# Side-chain choices for a minibinder against phosphoglycerate mutase

The starting design was a 66-residue minibinder that sat with its third helix against a phosphoglycerate mutase from Alphaproteobacteria. All structures and binding outcomes here were computed, with nothing measured experimentally.

Target sequence: MFLVRHGESEFNQAFRKTRRDPGIIDPSLTPLGIQQIQQTADFFRDKDIQFCVSSPYQRALQTSAVLFDLTIHNLTVNFLASEQFGFSCDIGSPRSELEKKWPQIDFENLAEVWWPSEPETENAVDKRGALFLQETSNRFLNTDKLVVVSHWGFIKSVTGFSLENGSVVEFREDISNCVVYQPPL

Starting binder: QIFIFDTENFEEALRKLVEWALSQGMTFEETAEEFKRQIAEQNAAKVEQYKDAYIELIRDYYEELQ

Backbone model:
Amino acid sequence: MFLVRHGESEFNQAFRKTRRDPGIIDPSLTPLGIQQIQQTADFFRDKDIQFCVSSPYQRALQTSAVLFDLTIHNLTVNFLASEQFGFSCDIGSPRSELEKKWPQIDFENLAEVWWPSEPETENAVDKRGALFLQETSNRFLNTDKLVVVSHWGFIKSVTGFSLENGSVVEFREDISNCVVYQPPL
Amino acid sequence: QIFIFDTENFEEALRKLVEWALSQGMTFEETAEEFKRQIAEQNAAKVEQYKDAYIELIRDYYEELQ
């Protein structure tokens, strides 16, 4: 299974200047973020990826759409792969708005308000990370052709790695995880 | 002295850290190391993600409060 951190978002870009929560809700990718993911797409070109799981955040959905054809790669949305809720960027878009913007994506299993109402603890992220791994191993017979598009906090919880934007870690339950790709920019 | 860093009160916690550090005669560099030590000990992932930006905010408070 490969985990990918989304490309640079408008929130990531703004936070470097403000040094505090810039108040951007469910941000999109920046032009640089799209370029990062175009480079990451080259890494996957020879991997014969068959499935994509994305968090429901716009930055993850956009990353998935740059990486893959959402129909051919059987994209599914799983809110368990969401970022640790704590900043304005972790306020999601309601399912009804996601359905309008992404008519090719099935959001049937997503609540209208699917993000938490209060900041999450690290332990809460650890618990839903473990649940995500269990559900994924039950759903997919072979995760070698699966890409999960997620976030800094979730990937750190599941793998122990702090990824740069667009970077890739290979997760294996029986072997040490390793960072297998980082886009040049 | 232990400071709790969360996303709702992080600016207040950072300012209190700097005020305490100044009262102890600590330099900016010593305070930056203490901040990194405390967020690692607390496993404060949200704060850790942006630690470099927060270290620059600590520098700003040192300049303001000295």

Along that helix, binder Y50, A53 and Y54 met an aromatic patch formed by target F11, F15 and F87. Binder A45 touched target E122, binder K46 lay against the target loop around Q84, and binder E48 and Q49 rested on target W152. Farther along, binder E56 and D60 met target R19. Outside that helix, binder F10 and E11 reached target R20, while binder T7 touched target G86 and F87.

## The arginine loop and the aromatic patch

With E to D at position 11, A to G at position 44 and L to S at position 57, the interface was predicted to become weaker. Binder E11 had formed a salt bridge with target R20. Binder A44 had only grazed target E122, as binder L57 had target R19 and R20. The variant could not be placed reliably, and I couldn't assign the loss to any one mutation. The parent sequence, meaning the best design so far, stayed as it was.

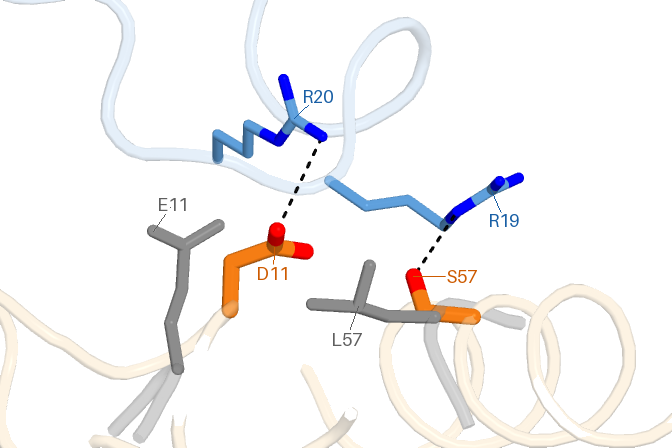
E to D at position 11 and L to S at position 57 near target R19 and R20, with old side chains in gray, new ones in orange and target residues in blue. Each close-up shows one of several predicted models, with close polar atoms joined by dashes; the description keeps to bonds found in a majority of the models.

The way I read the prediction, Y to E at position 54 was a large loss for binding. The tyrosine had rested against target F15, and with glutamate no trustworthy complex emerged. A charged carboxylate was probably a poor substitute for a ring beside that nonpolar side chain, and the parent sequence kept Y54.

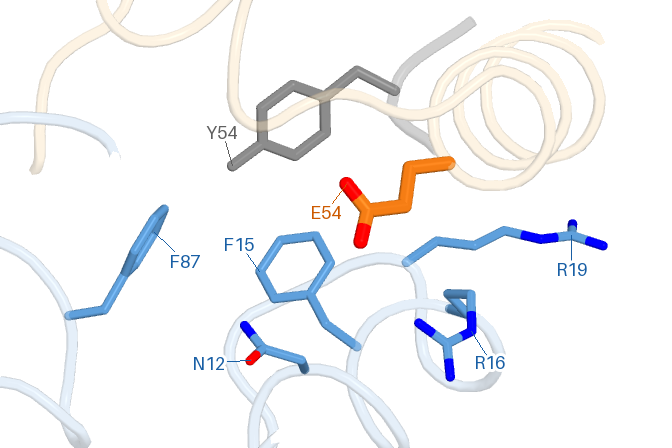
Y to E at position 54, overlaid on the parent's pose, with target F15, R19 and F87.

Let's talk about Y to E at position 50. It badly hurt predicted binding. Binder Y50 had nestled among target F11, F15 and F87 and hydrogen-bonded to target N12, whereas the variant had no dependable placement and was dropped. Burying a charge among phenylalanines means stripping away its water with little in return, which may have added to the cost of losing the ring.

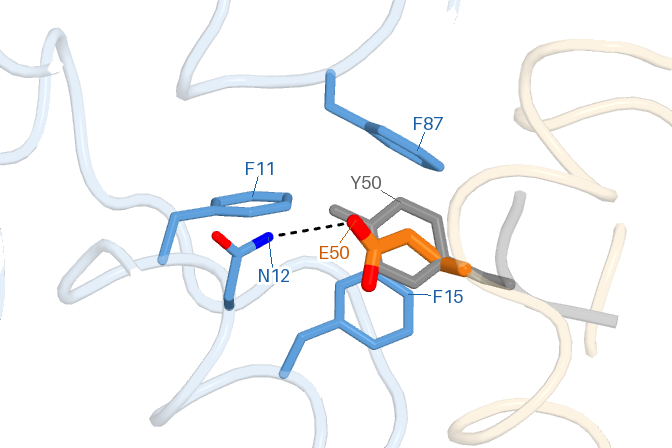
Y to E at position 50 among target F11, N12, F15 and F87.

With N to Q at position 43, K to G at position 46 and Y to R at position 54, the modelled interface became much weaker. Binder K46 had lain along target Q84, G86 and F87, with a hydrogen bond to the Q84 backbone and a salt bridge to target D90. Binder N43 had only brushed target E122 and K156. The variant's position was uncertain, and none of its mutations was kept. Glycine removed a side chain and may have loosened the helix, while arginine replaced the ring beside target F15, but these effects could not be separated.

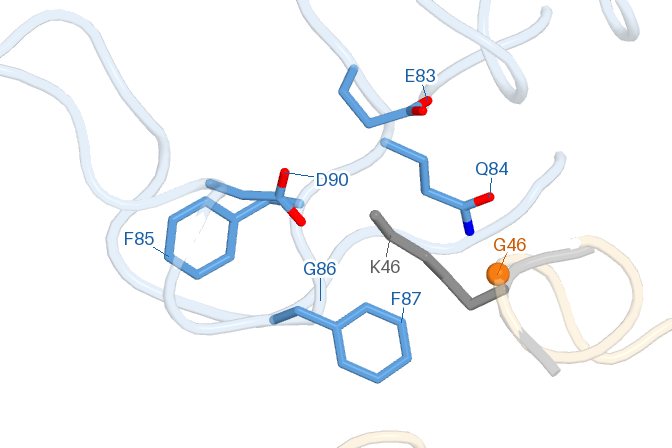
K to G at position 46 beside target Q84, G86, F87 and D90.

As I saw it, Y to M at position 54 was a large loss for computed binding. Methionine offered target F15 an uncharged, greasy partner, yet no convincing complex formed and tyrosine stayed. I inferred that hydrophobicity alone was insufficient here, and that the broad, flat ring probably mattered.

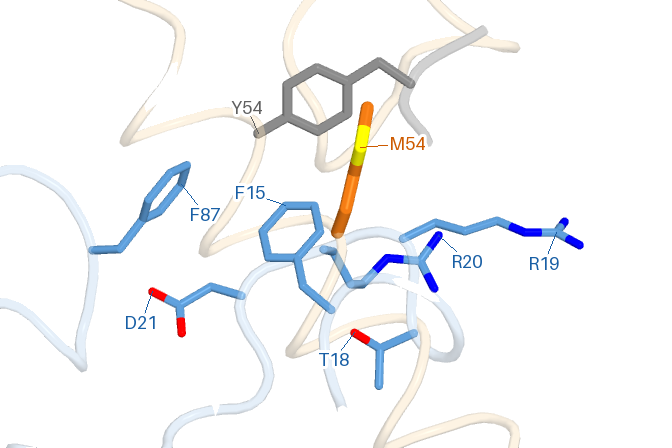
Y to M at position 54, overlaid on the parent's pose, near target F15, R19, R20 and F87.

Consider L to D at position 57. It helped predicted binding. Leucine had hardly reached target R19 and R20, whereas aspartate formed salt bridges with both. Matching their positive charge apparently outweighed losses elsewhere: binder T7 gave up its hydrogen bond and packing with target G86, and binder Y50 lost its hydrogen bond to target N12. This variant became the parent sequence.

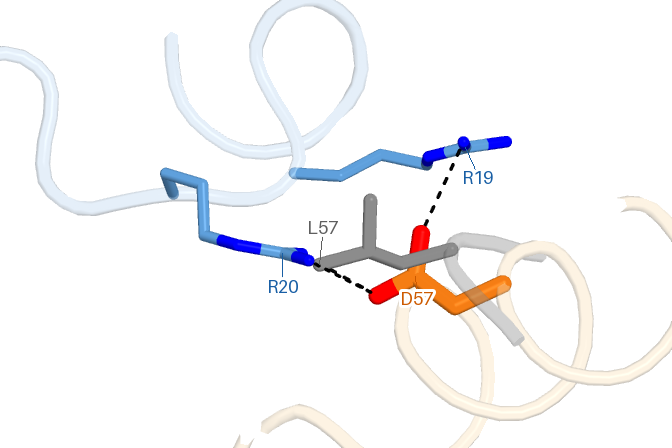
L to D at position 57 beside target R19 and R20.

## The surface around target W152

Under E to Q at position 48, the interface was predicted to become much weaker. Binder E48 had leaned on target W152 and formed a salt bridge with target K156, and the variant could not be positioned with any certainty. Glutamine is nearly the same size as glutamate but neutral, so the missing charge was the likeliest cause. The parent sequence kept E48.

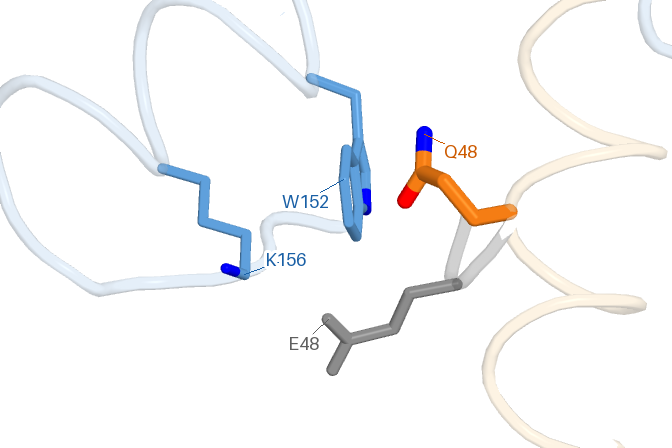
E to Q at position 48, overlaid on the parent's pose, with target W152 and K156.

To my eye, A to R at position 45 was a gain for modelled binding. Alanine had touched target E122 and hydrogen-bonded to it through the binder's backbone. Arginine preserved those contacts, extended across target W152, K156 and S157, and formed a salt bridge with target D126. Its long stem and charged tip seemed to suit a surface that alanine was too short to reach. Elsewhere, binder Y50 regained its hydrogen bond to target N12, and binder E11 stopped packing against target R20. R45 joined D57 in the parent sequence.

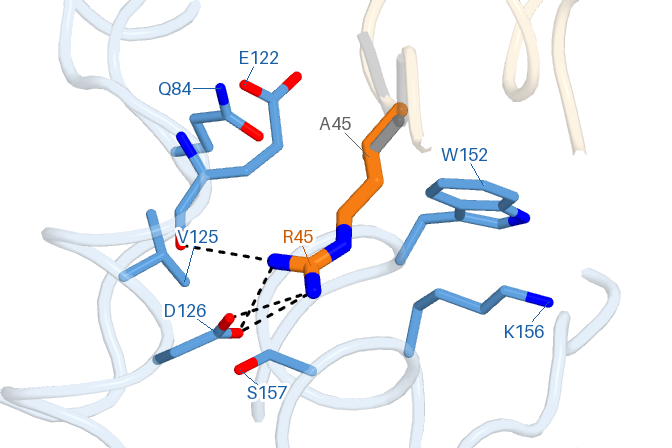
A to R at position 45 with target E122, D126, W152, K156 and S157.

Let's take F to Y at position 10, E to M at position 11 and Q to I at position 49. Together they severely hurt predicted binding. In the parent sequence, binder F10 had by now only skimmed target R20, binder E11 had paired with that arginine's charge, and binder Q49 had rested on target W152. The variant gave no reliable arrangement and was set aside. Losing the salt bridge or putting a beta-branched residue into the helix could have contributed, but neither was tested alone.

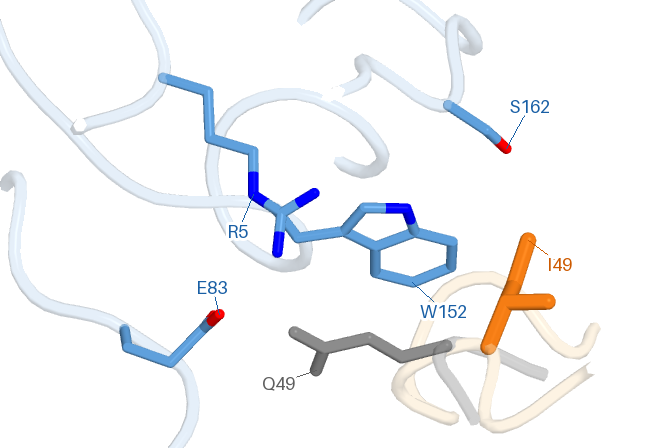
Q to I at position 49, overlaid on the parent's pose, with target R5, E83, W152 and S162.

## The flanks near target R19 and E122

With D to F at position 57, the computed interface became much weaker. The salt bridges to target R19 and R20 disappeared, and phenylalanine made only glancing contact with them. Binder T7 picked up packing against target G86 and F87, apparently too little to compensate. Aromatic rings can stack on arginine, but this spot seemed to prefer a negative charge, and D57 stayed.

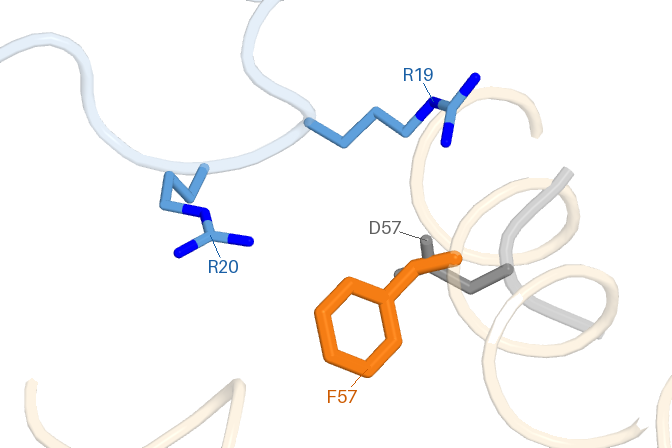
D to F at position 57 beside target R19 and R20.

The way I saw it, A to N at position 53 was a large loss for predicted binding. Asparagine touched target F15 and R19 just as alanine had. Binder T7 and D57 gained packing against target F87 and R19 respectively, while binder E48 lost its salt bridge to target K156. The larger side chain may have nudged the helix, though the local contacts did not explain the drop. The parent sequence kept alanine.

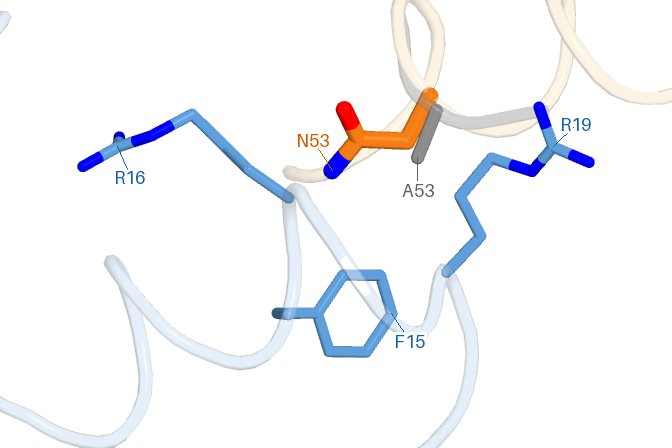
A to N at position 53 beside target F15, R16 and R19.

Now for N to Y at position 43. It sharply reduced expected binding. This binder loop residue had made only marginal contact with target E122, and the variant had no credible placement, so the contacts offered little explanation. Asparagine adopts turn conformations that most residues find awkward, and my guess was that it supported the binder's own shape. It was retained.

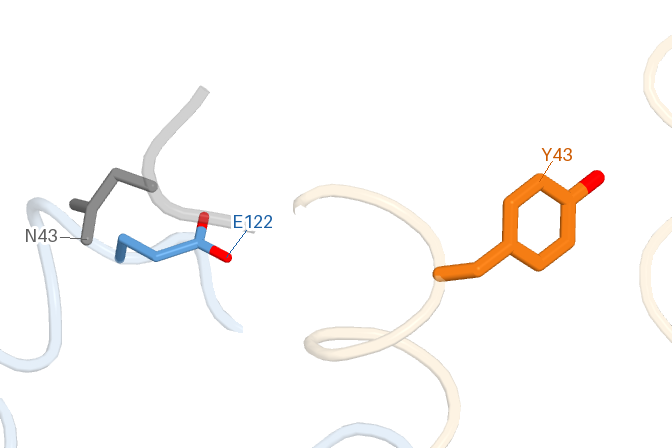
N to Y at position 43, overlaid on the parent's pose, near target E122.

## Around target F87 and R20

Under Y to I at position 50, the interface was predicted to become far weaker. Tyrosine had contacted target F11, N12, F15 and F87, whereas the isoleucine variant found no well-defined seat and was dropped. Although hydrophobic, isoleucine is shorter, branched and has no hydroxyl, so it probably could not fill the same space.

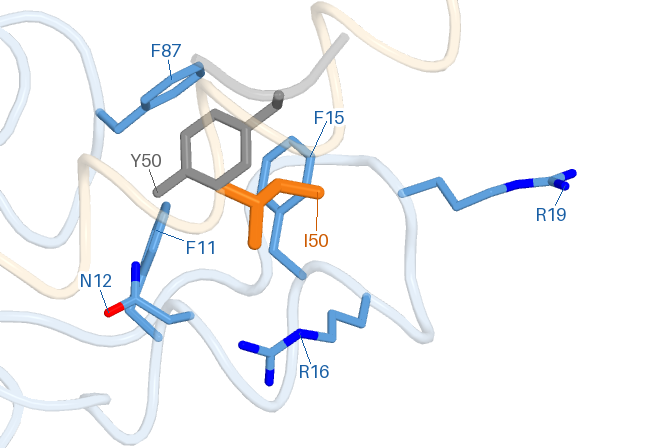
Y to I at position 50, overlaid on the parent's pose, among target F11, N12, F15 and F87.

By my reading, Y to W at position 50 was a large loss for modelled binding. Tryptophan offered the target's phenylalanines an aromatic partner, but the resulting complex was too uncertain to interpret. Taken with glutamate and isoleucine, this suggested a site fitted to tyrosine's particular size and shape, perhaps helped by its hydrogen bond to target N12. Binder Y50 stayed.

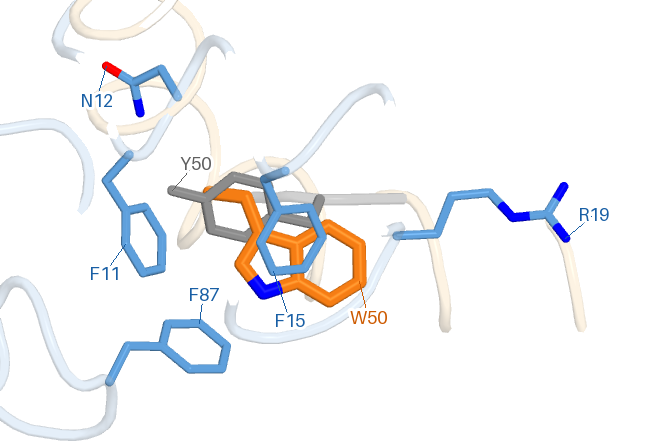
Y to W at position 50, overlaid on the parent's pose, among target F11, N12, F15 and F87.

Let's talk about F to I at position 10, E to D at position 11 and K to M at position 46. Together they helped predicted binding. Binder I10 settled against target R20, which phenylalanine had only skimmed, and binder D11 preserved the salt bridge to it. Binder M46 gave up lysine's hydrogen bond to target Q84 and salt bridge to target D90, but lay against target G86 as well as Q84 and F87. Binder T7 also gained contact with target F87. Closer nonpolar packing may have repaid the lost polar contacts, though no single mutation could take the credit. All three entered the parent sequence.

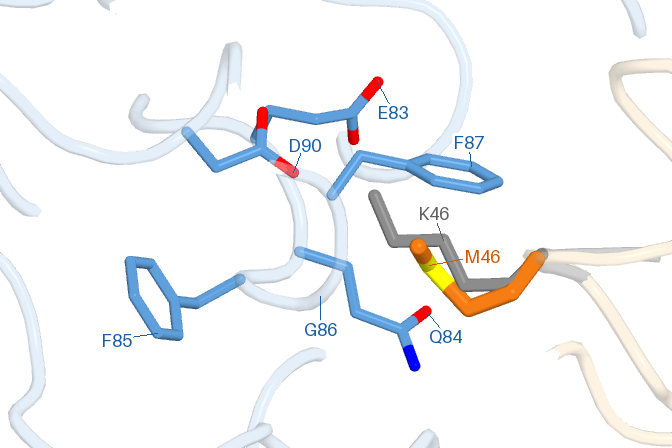
K to M at position 46 beside target Q84, G86, F87 and D90.

## The whole interface

That variant was the best overall, with a confidently modelled interface and far better predicted binding than the start. It carried I10, D11, R45, M46 and D57.

Final binder: QIFIFDTENIDEALRKLVEWALSQGMTFEETAEEFKRQIAEQNARMVEQYKDAYIEDIRDYYEELQ

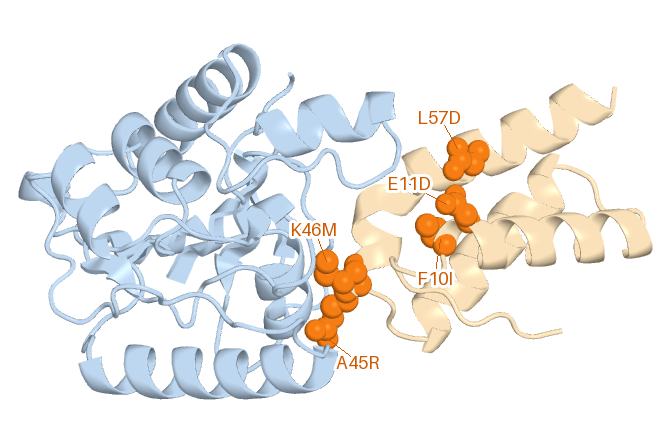
The final complex, with the target in pale blue, the binder in pale orange and side chains that differ from the start as orange spheres.

Against this target, the predictions favored tyrosines at binder positions 50 and 54 on the aromatic patch, with a small alanine at 53. Around that core they favored complementary charges: aspartate at 57 for target R19 and R20, glutamate at 48 for target K156, and arginine at 45 reaching past target W152 to D126. Isoleucine at 10, aspartate at 11 and methionine at 46 were favored as a set.

They disfavored every tested replacement of either tyrosine, even hydrophobic or aromatic ones. They also argued against neutralizing binder position 48, leaving a nonpolar residue at 57, enlarging 53 to asparagine, or putting tyrosine into the loop at 43.